# A nanobody against the hydrophobic face of a ketopantoate reductase family protein

A phenylalanine sits on a strand of this target, with a second one nearby and a helix bearing leucines and a tyrosine alongside. Together they form the site for a 116-residue nanobody. The target is a ketopantoate reductase family protein from Bacillota, and the sequence may cover just one domain.

Target: MRILIYGAGVIGSLYAVLLKEAGYDTTIYARGHRLEALQNQGLLYKKNNIIKKVDIKVIDYLQDNDIYDFIFSLSL

Starting nanobody: QVQLQESGGGLVQAGGSLRLSCVASGRSIDYDFMVWFRQAPGKERKFVAAIWSYRPQYAESVKGRFTISRDNAKNTVHLQMNSLKPEDTAVYYCHSLNFLTLSGYWGKGTQVTVSS

Computed backbone of the complex, before any changes:
């Protein structure tokens, strides 16, 4: 099952961590400085005062032939 | 612990309809990501339909024929299956994912058999 998180703000990043850790094939859409941070550092989050890293697929462009089973639209 | 129980499977002729139910017990599924999968004999489990909050999405093969819905007051998710085809024959599994606990739970499945 392929999941897209459309938006890499606080909520989108949280959902991406949770879905990736649950074993779903998760991709996050990001732009600008957030895209660069994700590409260079990965997805960082804090759990019990420890910074953890999740390796996640990051895209900055949606292609017409790239089909996802579920899209979380979180671009607020 | 969450327990999921599917029901509503059975034998139906092609073109017929069935309504599956997945009843959760142990805790509320109000904020769970709820998914239906199916597994044909000798094949991997495949995505059928999912619902987050009240936003559904479907596998291309079932779009326009199947409708997923949730009734949070009854702690239940439904799958309305219309215009059934022999290719829809499978065991249908309900899965819940809770975003607070990262806990996922599977139902035991319900058999759907569509005869030509």

All structures here are models, and all binding effects are predicted from them rather than measured. Residues are numbered sequentially along each chain, not by an antibody scheme. Each mutant is built on and compared with the reference, meaning the best design so far.

## The aromatic patch and the strand edge

The binder bearing Phe99Val is predicted to underperform the reference, here the starting nanobody. In CDR3, Phe99 lies against the target's helix residues Tyr15, Leu18 and Leu19 and reaches Phe72 on the strand. The valine mutant has no reliable docked position, perhaps because so short a side chain cannot span helix and strand.

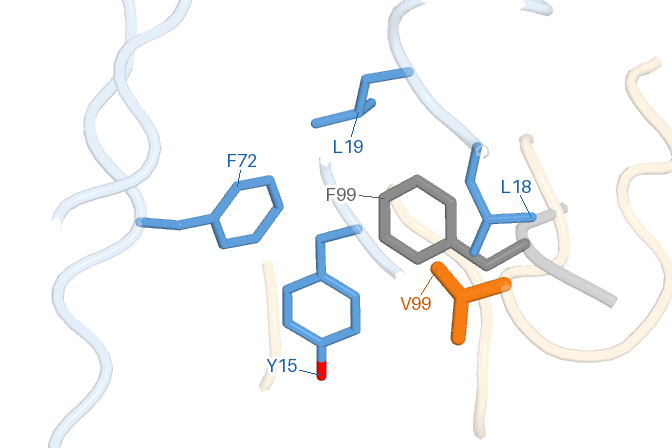
Phe99Val beside target Tyr15, Leu18, Leu19 and Phe72, with the old side chain gray, the new one orange and target residues blue. Each close-up shows one of several predicted models, with close polar atoms joined by dashes; some don't hold up in repeat predictions, and the text doesn't count them.

Following Gln57Ser, the complex shows improved predicted binding. Gln57, in CDR2, rests on target Phe70 and hydrogen-bonds to the backbone of Ile71. Serine keeps the Phe70 contact but bonds to the backbone of Asp69 instead. Elsewhere, binder Arg55 gains Phe70, and target Tyr24 trades binder Leu97 for Val35 and Phe37. The shorter side chain may let the nanobody settle differently. This mutant becomes the reference.

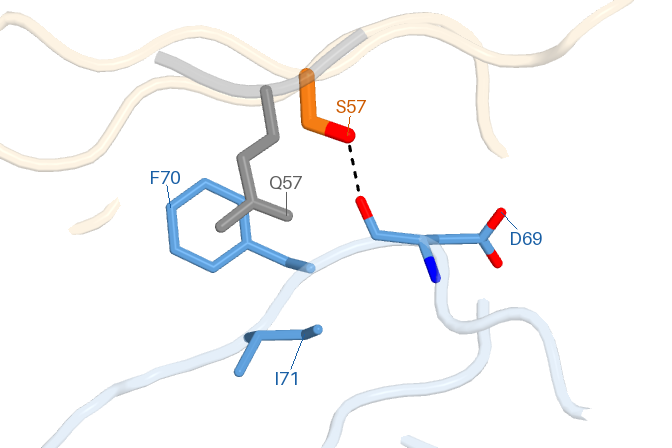
Gln57Ser with target Asp69, Phe70 and Ile71.

Versus the reference, the Phe33Met variant is probably a much weaker binder. Phe33, in CDR1, sits in a hydrophobic cluster of the target's Met1, Ile3, Leu19, Tyr24, Phe70 and Phe72. Methionine is also nonpolar, but it is flexible and lacks a flat face, which may be why no dependable complex emerges.

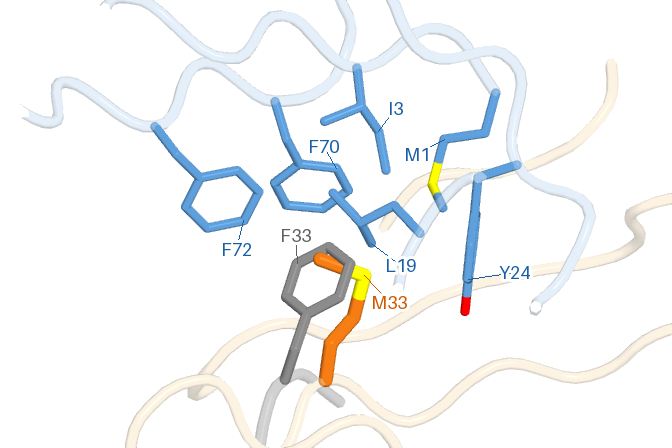
Phe33Met among target Met1, Ile3, Leu19, Tyr24, Phe70 and Phe72.

## The helix face and the neighboring cluster

The binder bearing Leu97Phe is expected to underperform the reference. At this CDR3 position, both side chains touch the target's Leu18, Leu19 and Ala22. The losses come elsewhere: binder Phe33 leaves Leu19, while Val35 and Phe37 leave Tyr24. The larger ring seems to displace its neighbors without finding new partners.

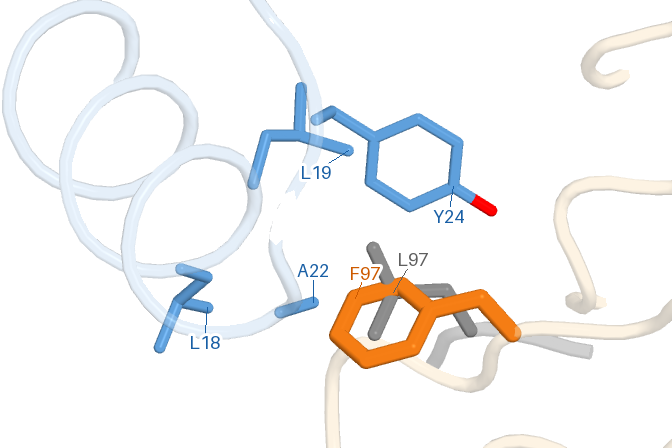
Leu97Phe near target Leu18, Leu19, Ala22 and Tyr24.

Following Phe33Leu, modelled binding is severely impaired. The ring's contacts, from target Met1 across to Phe72, give way to a complex that cannot be placed with confidence. As with methionine, hydrophobicity alone appears insufficient in this cluster.

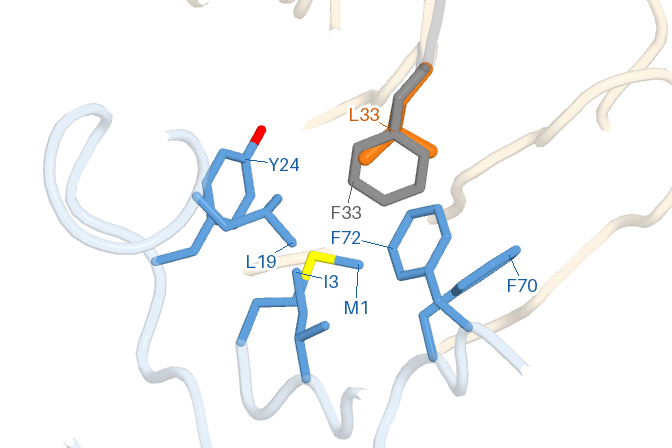
Phe33Leu, laid onto the earlier design's pose, with target Met1, Ile3, Leu19, Tyr24, Phe70 and Phe72.

Versus the reference, the Asn98Trp variant probably binds far more weakly. Asn98, in CDR3, only grazes target Leu18, yet tryptophan leaves the binding mode unresolved. The contacts do not explain a loss this large.

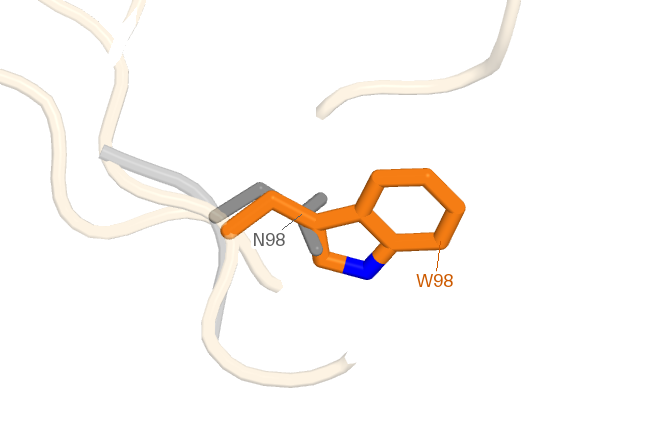
Asn98Trp, with no target residue close enough to be drawn.

## Around the target's phenylalanines

The binder bearing Trp52Phe is predicted to perform like the reference. Trp52, in CDR2, meets the target's Tyr15, Phe70 and Phe72, and phenylalanine meets the same residues. A single ring is apparently enough for this aromatic surface. The reference keeps its tryptophan.

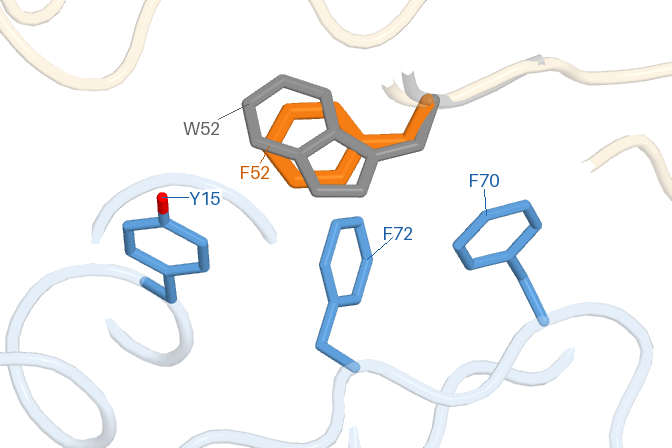
Trp52Phe against target Tyr15, Phe70 and Phe72.

Following Phe99Val, now made on the Ser57 background, the complex shows greatly impaired predicted binding. Once more, removing the ring from target Tyr15, Leu18, Leu19 and Phe72 leaves no trustworthy model of the complex. The gain at the strand edge does not appear to make Phe99 dispensable.

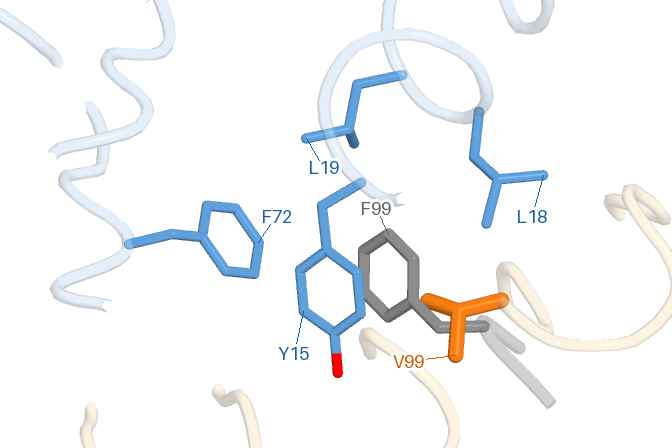
Phe99Val with target Tyr15, Leu18, Leu19 and Phe72.

Versus the reference, the Ala50Thr variant is probably an equally good binder. Ala50, in CDR2, only brushes target Met1 and Phe70. Threonine makes fuller contact with both, but binder Ser57 loses its hold on Phe70, so the changes may cancel. Alanine stays.

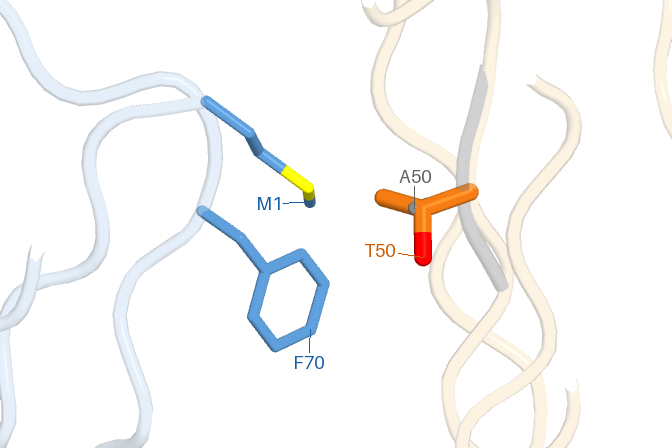
Ala50Thr next to target Met1 and Phe70.

The binder bearing Phe99Leu is predicted to fall far short of the reference. Leucine is closer than valine to the size of phenylalanine, but it too yields no convincing arrangement on the target. The surface formed by target Tyr15, Leu18, Leu19 and Phe72 seems to prefer a broad, flat ring to a branched chain.

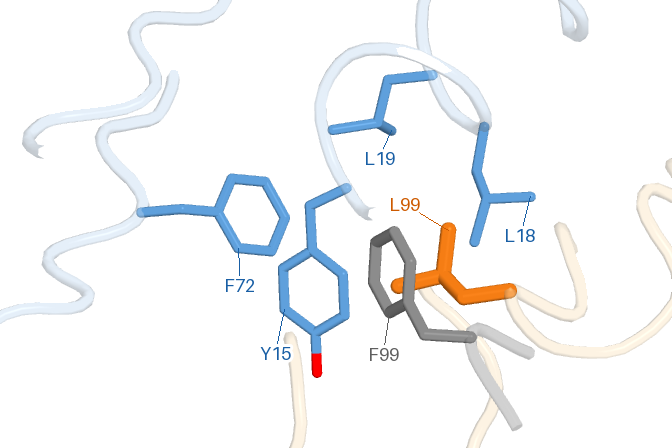
Phe99Leu beside target Tyr15, Leu18, Leu19 and Phe72.

## The backbone at Asp69

Following Ser57Ala, computed binding is impaired. Alanine touches target Asp69 and Phe70, but without a hydroxyl it loses serine's hydrogen bond to the Asp69 backbone. Since little else distinguishes the two side chains, that bond probably contributes, and smallness is not the whole story.

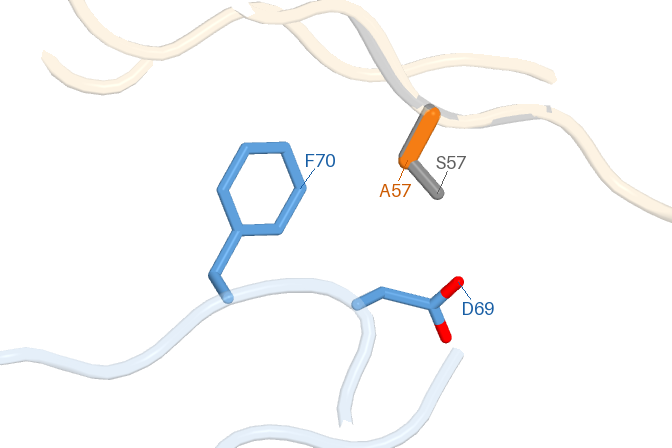
Ser57Ala with target Asp69 and Phe70, the old binder laid onto the new pose.

Versus the reference, the Ser57Val variant is likely to be much the weaker binder. Valine cannot supply the side-chain hydrogen bond to target Asp69 either, and it adds branched bulk near Phe70. No stable placement is found, which suggests that crowding compounds the loss of the hydroxyl.

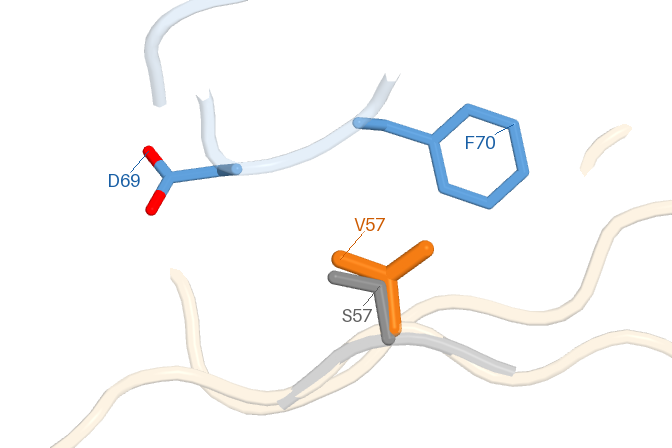
Ser57Val, laid onto the earlier design's pose, with target Asp69 and Phe70.

## The central cluster and its margins

The binder bearing Phe33Tyr is expected to underperform the reference by a wide margin. Tyrosine preserves the ring, yet its position on the target is uncertain. Its hydroxyl may be hard to accommodate among target Ile3, Leu19, Phe70 and Phe72. With the methionine and leucine mutants, this points to a need for both the shape and the nonpolar character of phenylalanine.

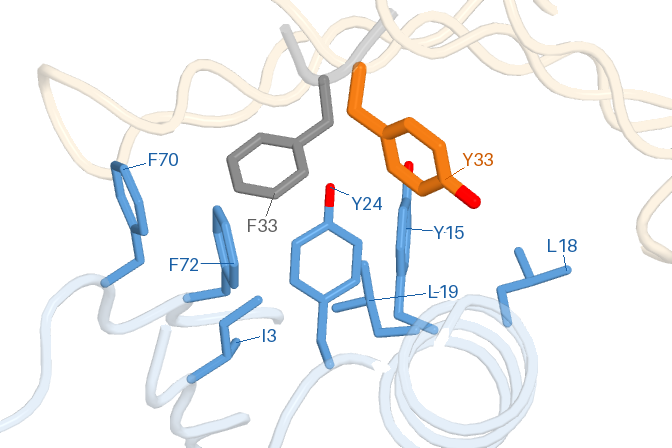
Phe33Tyr among target Ile3, Tyr15, Leu18, Leu19, Tyr24, Phe70 and Phe72.

Following Asn98Arg, predicted binding drops sharply. The original asparagine has only a glancing contact with target Leu18, and the arginine mutant has no well-defined complex. Arginine and tryptophan differ in chemistry but are both large, so Asn98 may help shape CDR3 in a way that bulky residues cannot, though the contacts do not show this.

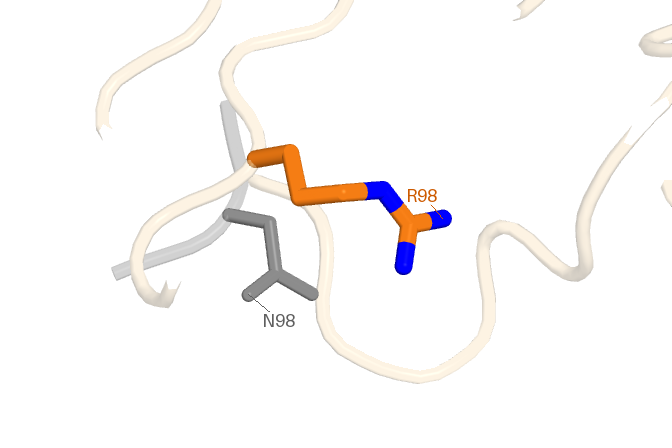
Asn98Arg, with no target residue near enough to appear.

Versus the reference, the Val35Leu variant is probably a far weaker binder. Val35, in CDR1, fits against target Met1 and Tyr24. Leucine adds just one carbon and moves the branch outward, but the model no longer settles on a bound arrangement. Space here may be tight.

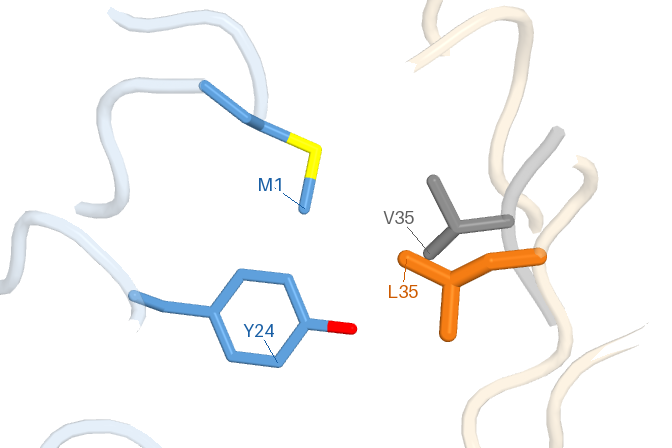
Val35Leu by target Met1 and Tyr24.

## The rims of the site

The binder bearing Ser57Arg is predicted to underperform the reference. Arginine retains the hydrogen bond to the target's Asp69 backbone and lies along Asp69 and Phe70. However, binder Phe47 loses Asp69, Trp52 loses Tyr15, and Arg55 loses Phe70. Like the original glutamine, a long side chain seems able to bond to the backbone while suiting its neighbors less well than serine does.

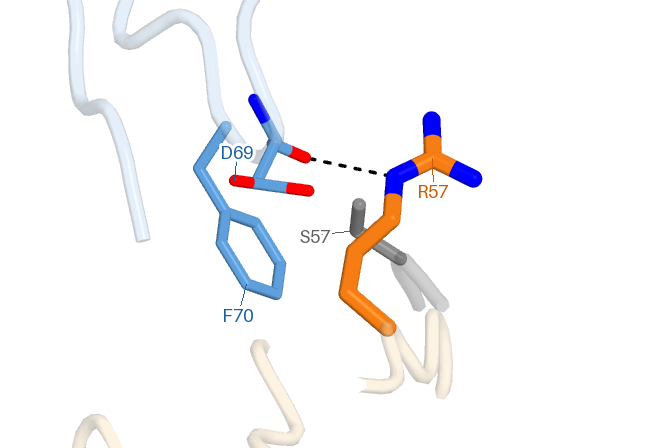
Ser57Arg alongside target Asp69 and Phe70.

Following Gly104His, the complex shows greatly improved predicted binding. Gly104, in CDR3, has no lasting contact with the target, whereas histidine lies against Leu18 and Ala22 on the helix. Binder Leu97 shifts from Leu19 to Tyr24, while Phe33 gives up Tyr24 and Val35 gives up Met1. The added cover over the helix plausibly outweighs those losses. This mutant, which retains Ser57, becomes the reference.

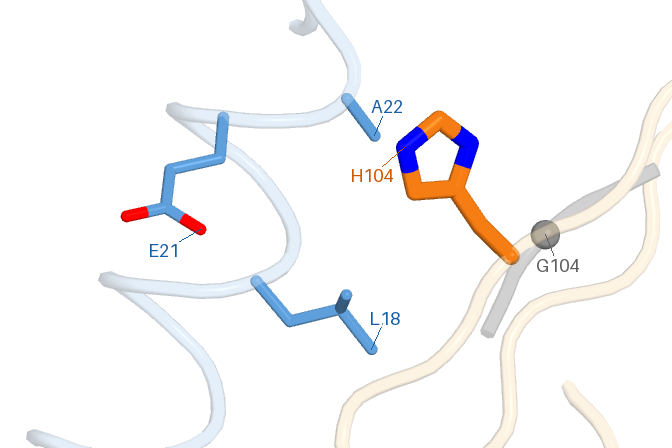
Gly104His near target Leu18, Glu21 and Ala22.

Versus the new reference, the Phe99Tyr variant probably binds much more weakly. The ring keeps target Tyr15 but leaves Leu18, Leu19 and Phe72 for Ile11 and Leu14, while binder Leu102 picks up Leu18. The hydroxyl may be unwelcome in the original nonpolar niche, displacing the ring so that it no longer bridges helix and strand.

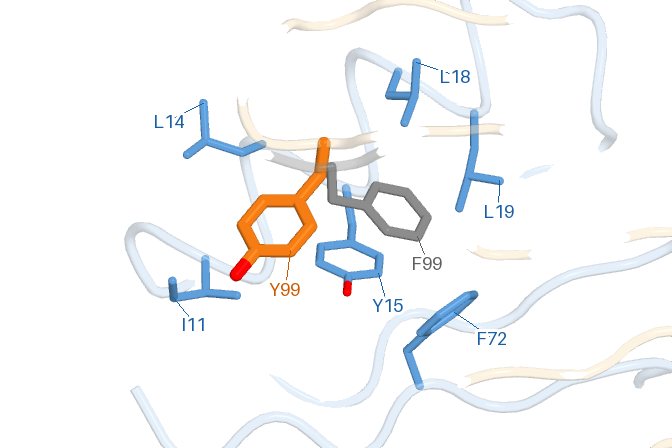
Phe99Tyr with target Ile11, Leu14, Tyr15, Leu18, Leu19 and Phe72.

## What this target wants

The best design overall is Gln57Ser + Gly104His. It is predicted to bind far better than the starting nanobody, although its modelled interface carries only moderate confidence.

Final nanobody: QVQLQESGGGLVQAGGSLRLSCVASGRSIDYDFMVWFRQAPGKERKFVAAIWSYRPSYAESVKGRFTISRDNAKNTVHLQMNSLKPEDTAVYYCHSLNFLTLSHYWGKGTQVTVSS

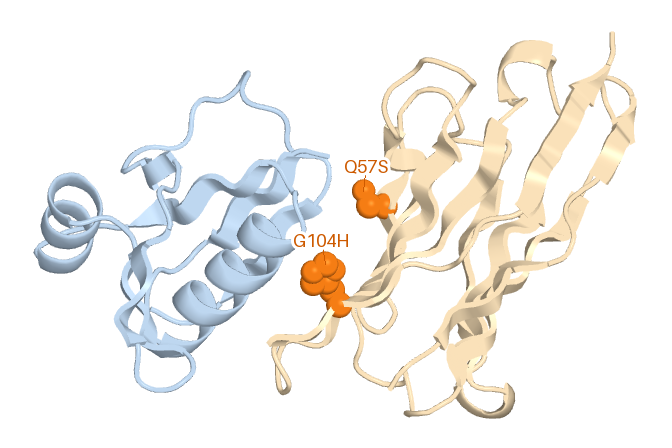
The final complex, with the target pale blue, the binder pale orange and the side chains that differ from the start as orange spheres.

The predictions favor a core of two binder phenylalanines: Phe33 in the cluster around target Ile3, Leu19, Phe70 and Phe72, and Phe99 between the helix and Phe72. Both the aliphatic replacements tried and tyrosine fare poorly at each. Binder position 52 is more forgiving, accepting tryptophan or phenylalanine, and position 50 takes alanine or threonine.

At the rims, the models favor a small hydrogen-bonding serine at binder position 57, facing the target's Asp69 backbone, and histidine over glycine at 104, covering Leu18 and Ala22. Binder His95 and Arg55 also form hydrogen bonds, to target Tyr24 and the Ile71 backbone respectively, but neither is tested by substitution.

The predictions argue against long or nonpolar side chains at binder position 57 and against extra bulk at Val35, Leu97 and Asn98. They favor preserving the close-fitting core and adding contact at the helix rim, where there is room for it.